# Designing a nanobody against a RelE/StbE family toxin

The target is a type II toxin-antitoxin system mRNA interferase toxin of the RelE/StbE family, from Roseateles.

Target sequence: MAIRWTRGALRNLQDLLAYIAADNPGRAVTFARELKDKIECLDEFPGLGHAGRMPGTRELVLHANYRVIYRTHAGTVQVLRIQHNAMRPR

Starting nanobody sequence: QVQLQESGGGLVQAGGSLRLSCAASGSLSGVDGITWYRQAPGKQREWVATMILLGINIYASSVEGRFTLSRDNAKNTVYLQMNSLKPEDTAVYYCNLEENGVDYWGQGTQVTVSS

Modelled complex:
């Protein structure tokens, strides 16, 4: 199943990685690879995450503090957002 | 083993532009990230910008809006376009390539911005 990144999800990732790189550029690169590898599992296992807060979405924990919000649509996995847990409302 | 060669440095007046190149001896397709650092005399090496495998480009706040990363996969080369240069940008610029947890470094190229 193909994986498609929305513009919003890419922006989320860019902001996250820039924040890390300000203190540790090498960690930004390794962290990006770790996130990509986990998200790519959705290619074969799109049901790996749990039901998301928004109807029709799912959430996969990428790290203790980060999750991806995604959905399956038209035979593709759409990556919608990457979110830091501490920045969520409530 | 990957070899990196930076080029495009030189002397330029403030407000000017330069384009740095980082040419790799092998394909960029398996590379996790390519990072530009700079080091001025007597200072610690400073992060400038990183191109990450998804095509995500990230920039230090001091250069964002003035510097732009791009690449040419056919030439295995990453570019750093530097606009609106300031004397504070004067440094040796180094290219770093990370692939499978291994870092490769170029020799550096000098950028000098006169006021």
């Amino acid at each position: 199943m193909a994986i498609r990144w929305t513009r919003g999800a890419l922006r989320n990732l860019q902001d996250l990685l820039a924040y890390i790189a300000a203190d540790n550029p090498g960690r930004a690169v390794t962290f990006a690879r770790e996130l990509k590898d986990k998200i790519e599992c959705l290619d074969e296992f799109p049901g790996l995450g749990h039901a998301g807060r928004m109807p029709g979405t799912r959430e996969l924990v990428l790290h203790a503090n980060y999750r991806v919000i995604y959905r399956t649509h038209a035979g593709t996995v759409q990556v919608l957002r990457i979110q830091h847990n501490a920045m969520r409302p409530r | 083993q990957v070899q990196l060669q930076e080029s495009g440095g030189g002397l330029v007046q403030a407000g000017g532009s330069l384009r740095l190149s980082c040419a790799a001896s092998g394909s960029l397709s398996g590379v996790d990230g390519i990072t530009w650092y700079r080091q001025a005399p007597g200072k610690q090496r400073e992060w400038v910008a990183t191109m990450i495998l998804l095509g995500i480009n990230i920039y230090a706040s001091s250069v964002e809006g003035r510097f732009t990363l791009s690449r040419d996969n056919a030439k295995n080369t990453v570019y750093l376009q530097m606009n609106s240069l300031k004397p504070e940008d004067t440094a040796v610029y180094y290219c770093n390539l990370e692939e499978n947890g291994v870092d490769y470094w170029g020799q550096g190229t000098q950028v000098t911005v006169s006021s």

Every structure and every effect on binding described here is computed rather than measured.

## The hydrophobic side chains of CDR2

The first variant is I56T/I58V, in the nanobody's CDR2. In the starting design, Ile56 lies against target Leu10, Leu13 and Gln14, and Ile58 against target Gln14, Leu17 and Ala18. The variant underperforms the start by a wide margin in silico. No reliable binding arrangement is predicted, so there are no new contacts to inspect. Both substitutions shrink the side chain, and threonine also brings a hydroxyl toward the target's leucines. Lost hydrophobic contact is a plausible cause, though this pair alone cannot show which substitution matters.

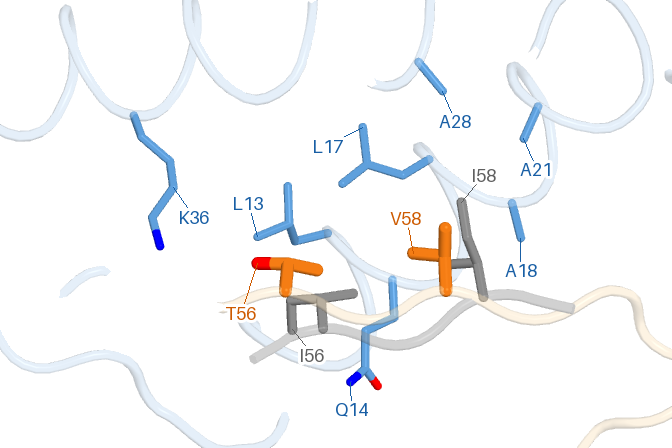
The I56T/I58V substitutions, with old side chains in gray, new ones in orange, and target residues including Leu13, Gln14, Leu17 and Ala18 in blue. Each close-up shows one of several predicted models, with close polar atoms joined by dashes; some don't hold up in repeat predictions, and the text doesn't count them.

The starting sequence remains the working design, the best so far and the basis for the next variant, I52M/I58F. Binder Ile52 touches target Leu17 and Ala32, and Ile58 shares the contact with Leu17. In silico, this pair also underperforms badly, and the nanobody cannot be placed on the target with confidence. Methionine is longer and more flexible than isoleucine, and phenylalanine is bulkier. Since both are hydrophobic, the result suggests that shape matters around target Leu17.

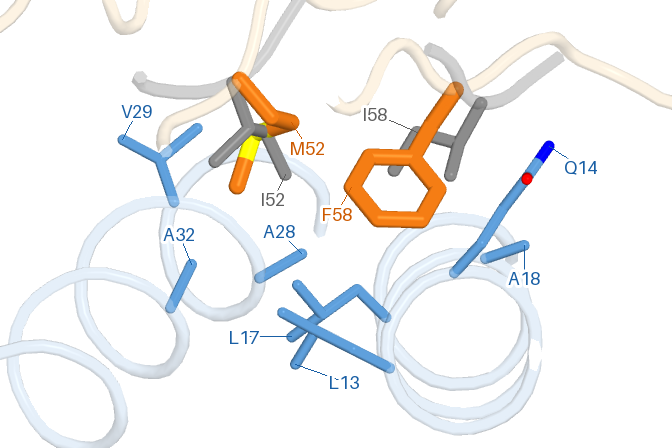
The I52M/I58F substitutions, shown with target Gln14, Leu17, Ala18 and Ala32.

## CDR1 and CDR3 beside target Val29 and Arg33

G33A/G101F adds side chains at two binder glycines. Gly33 in CDR1 only grazes target Val29, and Gly101 in CDR3 has no consistent partner. The variant is level with the working design in silico and is not kept. Ala33 now rests on Val29, Phe101 brushes target Arg33, and framework Trp47 reaches target Ala18. Meanwhile, binder Ile52, Ile56 and Glu98 lose their contacts with target Leu17, Gln14 and Val29, respectively. The gains and losses may cancel.

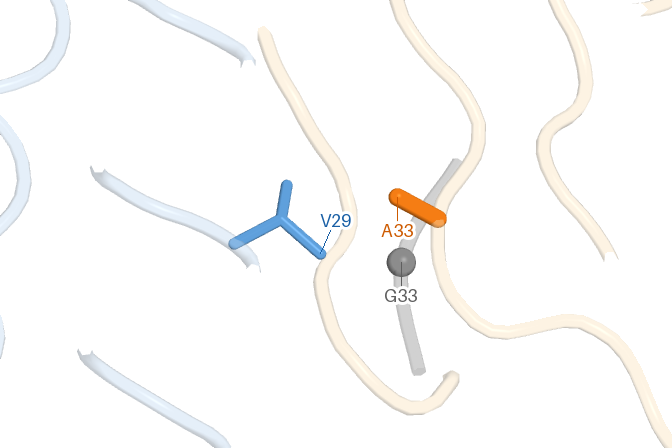
The G33A substitution beside target Val29.

D32V replaces a CDR1 aspartate that lies against target Arg33 and forms a salt bridge with it. The computed outcome is essentially unchanged, so Asp32 stays. Valine touches target Ala32 and Arg33, while binder Glu98 picks up a salt bridge and a backbone hydrogen bond with Arg33. Binder Trp47, Leu53 and Ile58 each give up some packing. The original salt bridge appears replaceable, perhaps because another acidic residue can reach the same arginine.

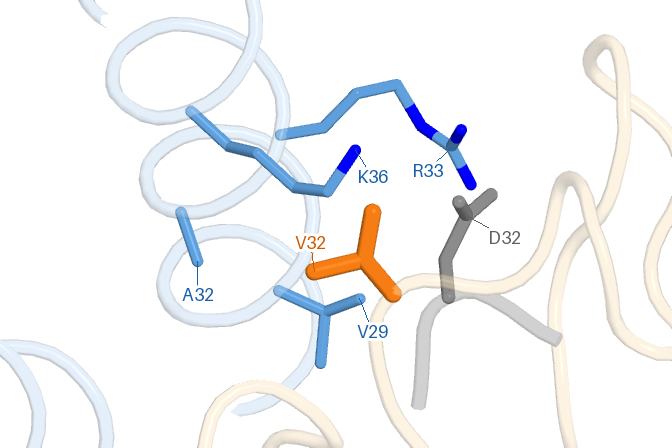
The D32V substitution with target Val29, Ala32, Arg33 and Lys36.

## CDR2 near target Lys36, and the neighboring loops

L53W/N57T changes two CDR2 residues. Leu53 contacts target Lys36, and Asn57 makes a backbone hydrogen bond to target Gln14. This variant outperforms the working design in silico, and both substitutions are carried forward.

Trp53 keeps the Lys36 contact and extends to target Trp5, Leu13, Leu35 and Ile39. Thr57 preserves the hydrogen bond, while binder Ile58 loses contact with Gln14. The broad indole ring seems well suited to this largely hydrophobic patch, where a strand meets helical residues and even lysine offers a nonpolar stalk. That makes Trp53 the likelier source of the gain, although the two substitutions are not tested separately.

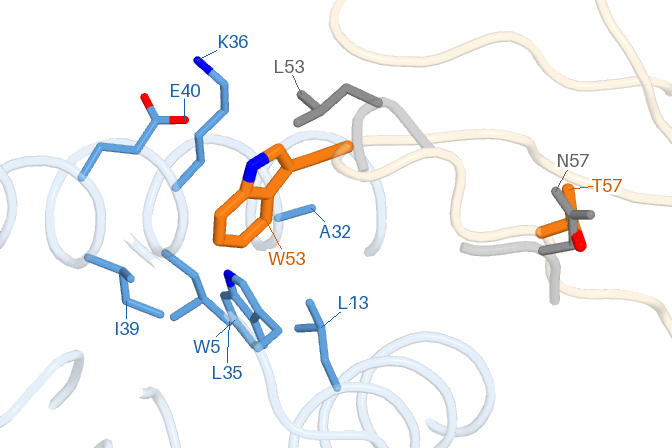
The L53W/N57T substitutions, with target residues including Trp5, Leu13, Leu35, Lys36 and Ile39.

E98D shortens a CDR3 glutamate that rests against target Val29. In silico, it neither outperforms nor underperforms the working design, which retains Glu98. Asp98 keeps the Val29 contact and adds a salt bridge to target Arg33. An ion pair near a protein surface often contributes little, because both charges must give up interactions with water, and that may be the case here.

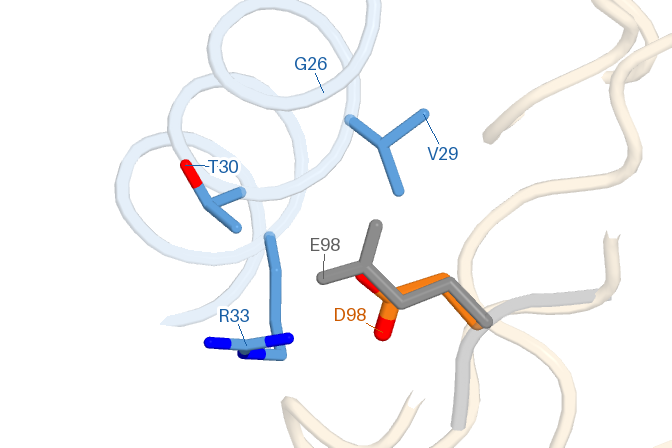
The E98D substitution near target Gly26, Val29, Thr30 and Arg33.

Next comes W53F/I58W. Binder Trp53 covers target Trp5, Leu13, Leu35, Lys36 and Ile39, while Ile58 sits against target Leu17, Ala18 and Ala21. The variant underperforms heavily in silico. Phe53 retains Trp5, Leu13 and Lys36 and adds target Ala32, but no longer reaches Leu35 or Ile39. Trp58 trades target Ala18 for Ala28. The smaller ring may leave its patch underfilled, the larger one may fit poorly against the helix, or both.

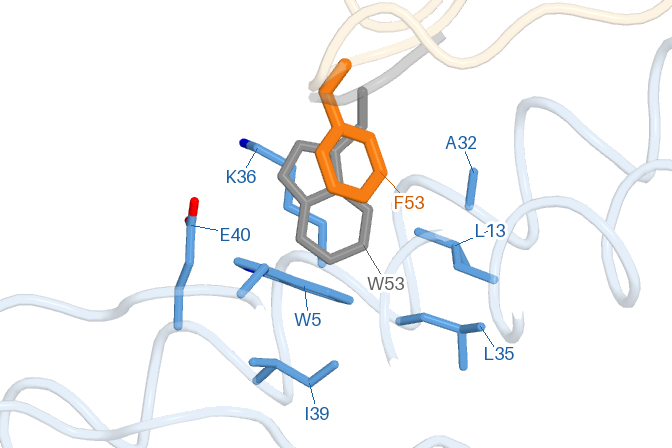
The W53F substitution, with target residues including Trp5, Leu13, Ala32, Leu35, Lys36 and Ile39.

W53E/I56S replaces the same tryptophan together with binder Ile56, which here touches target Leu13 and Gln14. By a large margin, it underperforms the working design in silico. Glu53 contacts only target Lys36, forming a salt bridge, and Ser56 scarcely reaches Gln14. The new charge pair apparently cannot make up for the nonpolar contact lost across the two positions.

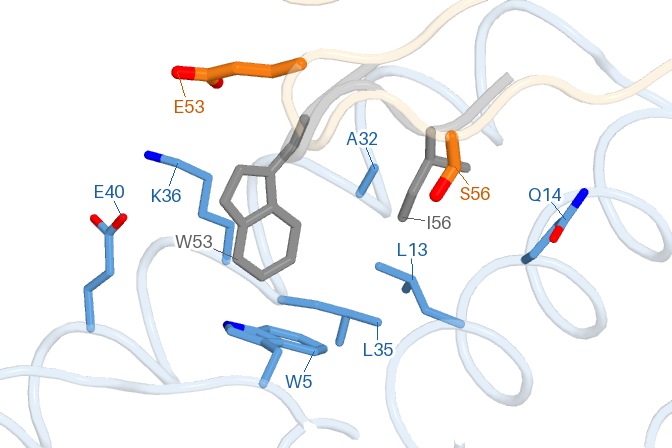
The W53E/I56S substitutions, with target residues including Trp5, Leu13, Gln14 and Lys36.

In G33P/T57R, the residues replaced are binder Gly33, in glancing contact with target Val29, and Thr57, with its backbone hydrogen bond to target Gln14. The result is on a par with the working design in silico, and neither substitution is adopted. Pro33 settles against Val29, and Arg57 keeps the hydrogen bond, as expected of an interaction that does not rely on a particular side chain. Binder Asp32 lets go of target Arg33, Glu98 leaves Val29 to pair with that arginine, and Ile56 gains target Leu17. Once again, the binder's acidic residues seem able to stand in for each other.

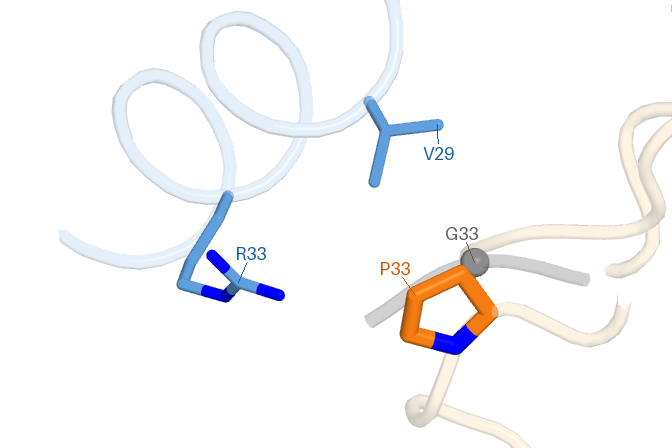
The G33P substitution with target Val29 and Arg33.

## The helical surface around target Leu17

I52L exchanges a CDR2 isoleucine for its isomer, at a position touching target Leu17, Val29 and Ala32. The variant outperforms the working design in silico and takes its place. Leu52 touches the same residues, so the contacts do not explain the gain. Moving the branch point one carbon away from the backbone may allow a more comfortable fit.

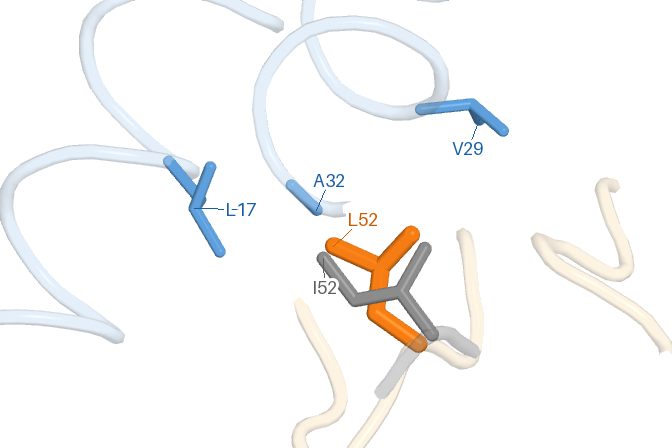
The I52L substitution among target Leu17, Val29 and Ala32.

I58V/E98D combines two substitutions seen earlier. In the working design, Ile58 contacts target Leu17 and Ala18, and Glu98 contacts target Val29. Together they outperform that design in silico, and both are kept.

Val58 sits on target Ala18 and Ala21, while Asp98 holds Val29 and forms a salt bridge with target Arg33. Binder Leu52 gains target Ala28 and Ile56 gains Leu17, although framework Tyr37 loses target Pro25. A smaller residue at 58 may let CDR2 settle more closely against the helices. E98D alone made no difference, which points toward valine, but that comparison preceded I52L and leaves the credit uncertain. The tolerance for Val58 also suggests that I56T was the main liability in the first variant.

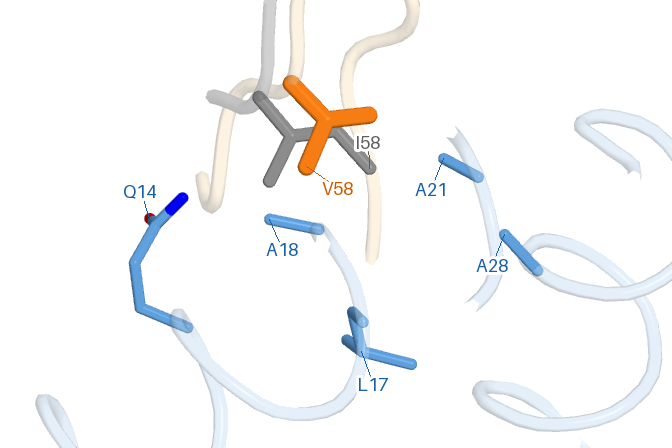
The I58V substitution with target Gln14, Leu17, Ala18, Ala21 and Ala28.

## CDR2 facing target Trp5 and Leu13

L54V/G101E alters binder Leu54, which lies against target Trp5, and Gly101, which now just skims target Arg33. The pair underperforms severely in silico, and no dependable model of the complex emerges. Valine could disturb the fit of CDR2, while glutamate could restrict a flexible part of CDR3 or add unwelcome charge near binder Asp98. This variant cannot distinguish those possibilities.

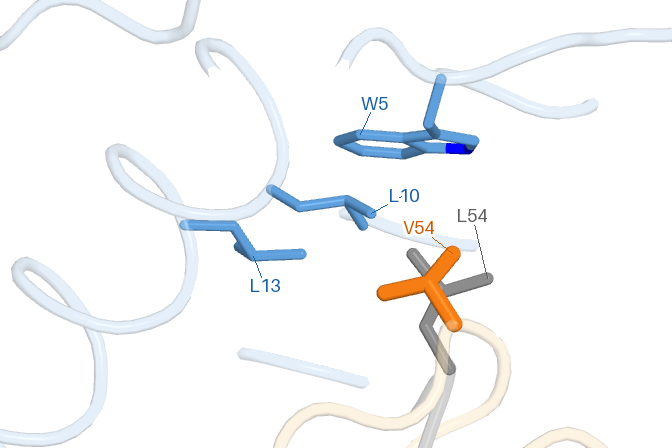
The L54V substitution with target Trp5, Leu10 and Leu13.

I56S is now tried alone, removing the binder isoleucine that spans target Leu13, Gln14 and Leu17. In silico, it greatly underperforms the working design. Ser56 makes only faint contact with target Leu10 and Gln14. A small polar side chain probably cannot cover this leucine-rich helix face, an explanation that also fits the earlier variants carrying threonine or serine here.

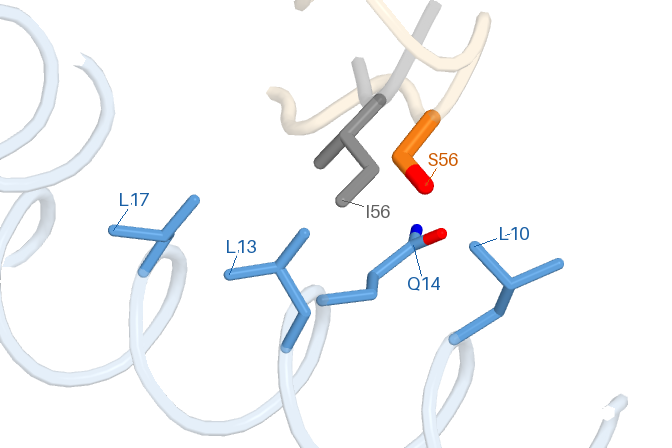
The I56S substitution beside target Leu10, Leu13, Gln14 and Leu17.

L54V, also on its own, shortens the binder leucine that meets target Trp5. This single substitution underperforms sharply in silico. Val54 still touches Trp5 and even adds target Leu10, while binder Leu52 loses target Ala28. These modest contact changes do not account for so large an effect. Valine's shorter reach and its branching next to the backbone may shift the loop. Whatever the mechanism, L54V could have been enough to cause the L54V/G101E result.

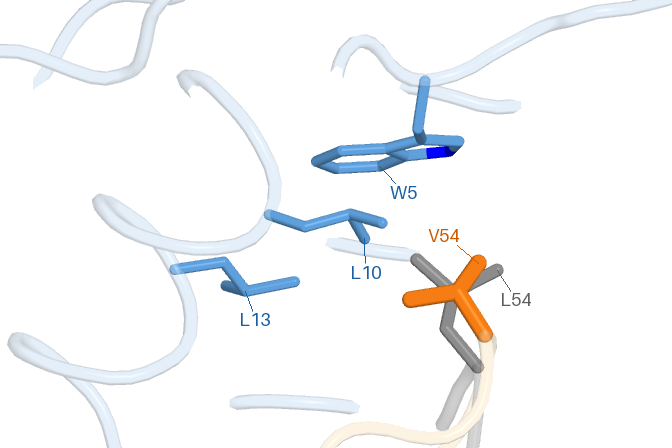
The single L54V substitution, shown with target Trp5, Leu10 and Leu13.

L52I/L54K replaces binder Leu52, in contact with target Leu17, Ala28 and Val29, and Leu54, in contact with target Trp5. The variant underperforms the working design by a long way in silico. Ile52 touches target Leu17 and Ala32, and Lys54 finds no lasting partner. Binder Trp53 loses target Leu35 and Ile39, though it gains a hydrogen bond to the backbone of Ala32, and Ile56 loses Leu17. Framework Tyr37 and Trp47 pick up target Pro25 and Ala22, respectively.

Both substitutions may contribute. One reverses an earlier gain, and the other puts a charge in a hydrophobic stretch of the loop, possibly unseating the adjacent tryptophan.

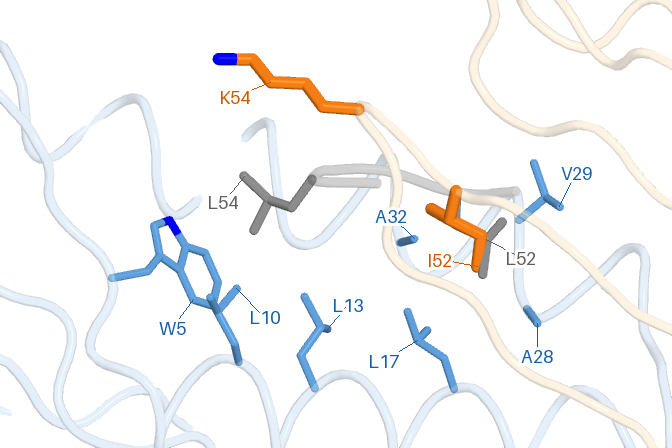
The L52I/L54K substitutions, with target residues including Trp5, Leu17, Ala28, Val29 and Ala32.

## CDR3 at target Arg33

D98S removes the binder carboxylate that pairs with target Arg33, on a residue that also rests against target Val29. The variant roughly matches the working design in silico, and Asp98 is retained. Ser98 has no salt bridge and only a slight contact with Val29. This position therefore seems to contribute little by itself, perhaps because binder Asp32 still engages the arginine.

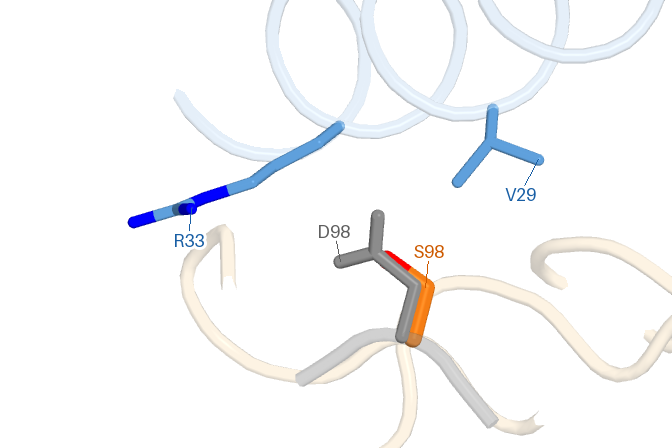
The D98S substitution with target Val29 and Arg33.

## The whole interface

The best design overall carries I52L/L53W/N57T/I58V/E98D. It far outperforms the starting nanobody in silico, and its interface is predicted with confidence.

Final nanobody sequence: QVQLQESGGGLVQAGGSLRLSCAASGSLSGVDGITWYRQAPGKQREWVATMLWLGITVYASSVEGRFTLSRDNAKNTVYLQMNSLKPEDTAVYYCNLDENGVDYWGQGTQVTVSS

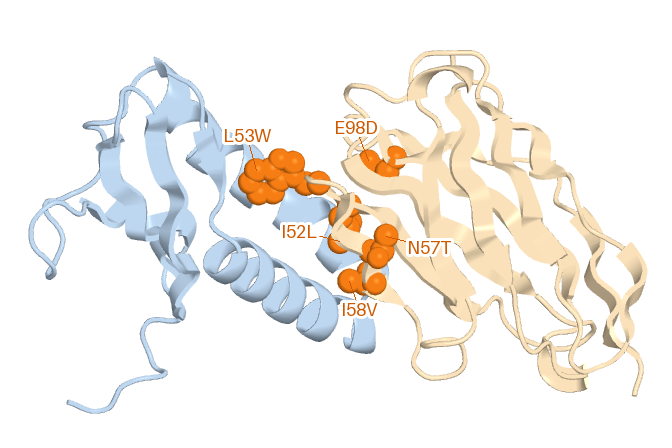
The final complex, with the target in pale blue, the binder in pale orange, and the side chains that differ from the start as orange spheres.

The predictions favor a binder whose CDR2 lays well-fitted hydrophobic side chains across the target's helices and Trp5. At binder position 53 they favor tryptophan, which reaches target Leu35 and Ile39. Leucine is preferred to isoleucine at 52 and strongly preferred to valine at 54. Position 56 calls for a sizeable nonpolar residue such as isoleucine over target Leu13 and Leu17, while a compact valine suits position 58, opposite target Ala18 and Ala21. Framework Trp47 extends the interface to target Ala21 and Pro25.

Other binder positions appear more forgiving. Position 57 keeps its backbone hydrogen bond with quite different side chains, and position 33 accepts alanine or proline. Either acidic residue, at 32 or 98, can be replaced with little change in predicted binding while the other pairs with target Arg33.

The clearest things to avoid are a small polar residue at 56 and valine at 54. Charge at 53 or 54, phenylalanine at 53, methionine at 52 and aromatic bulk at 58 also look unfavorable, though each appears only alongside another substitution. Against this target, the predictions favor a close hydrophobic fit in CDR2 over additional salt bridges.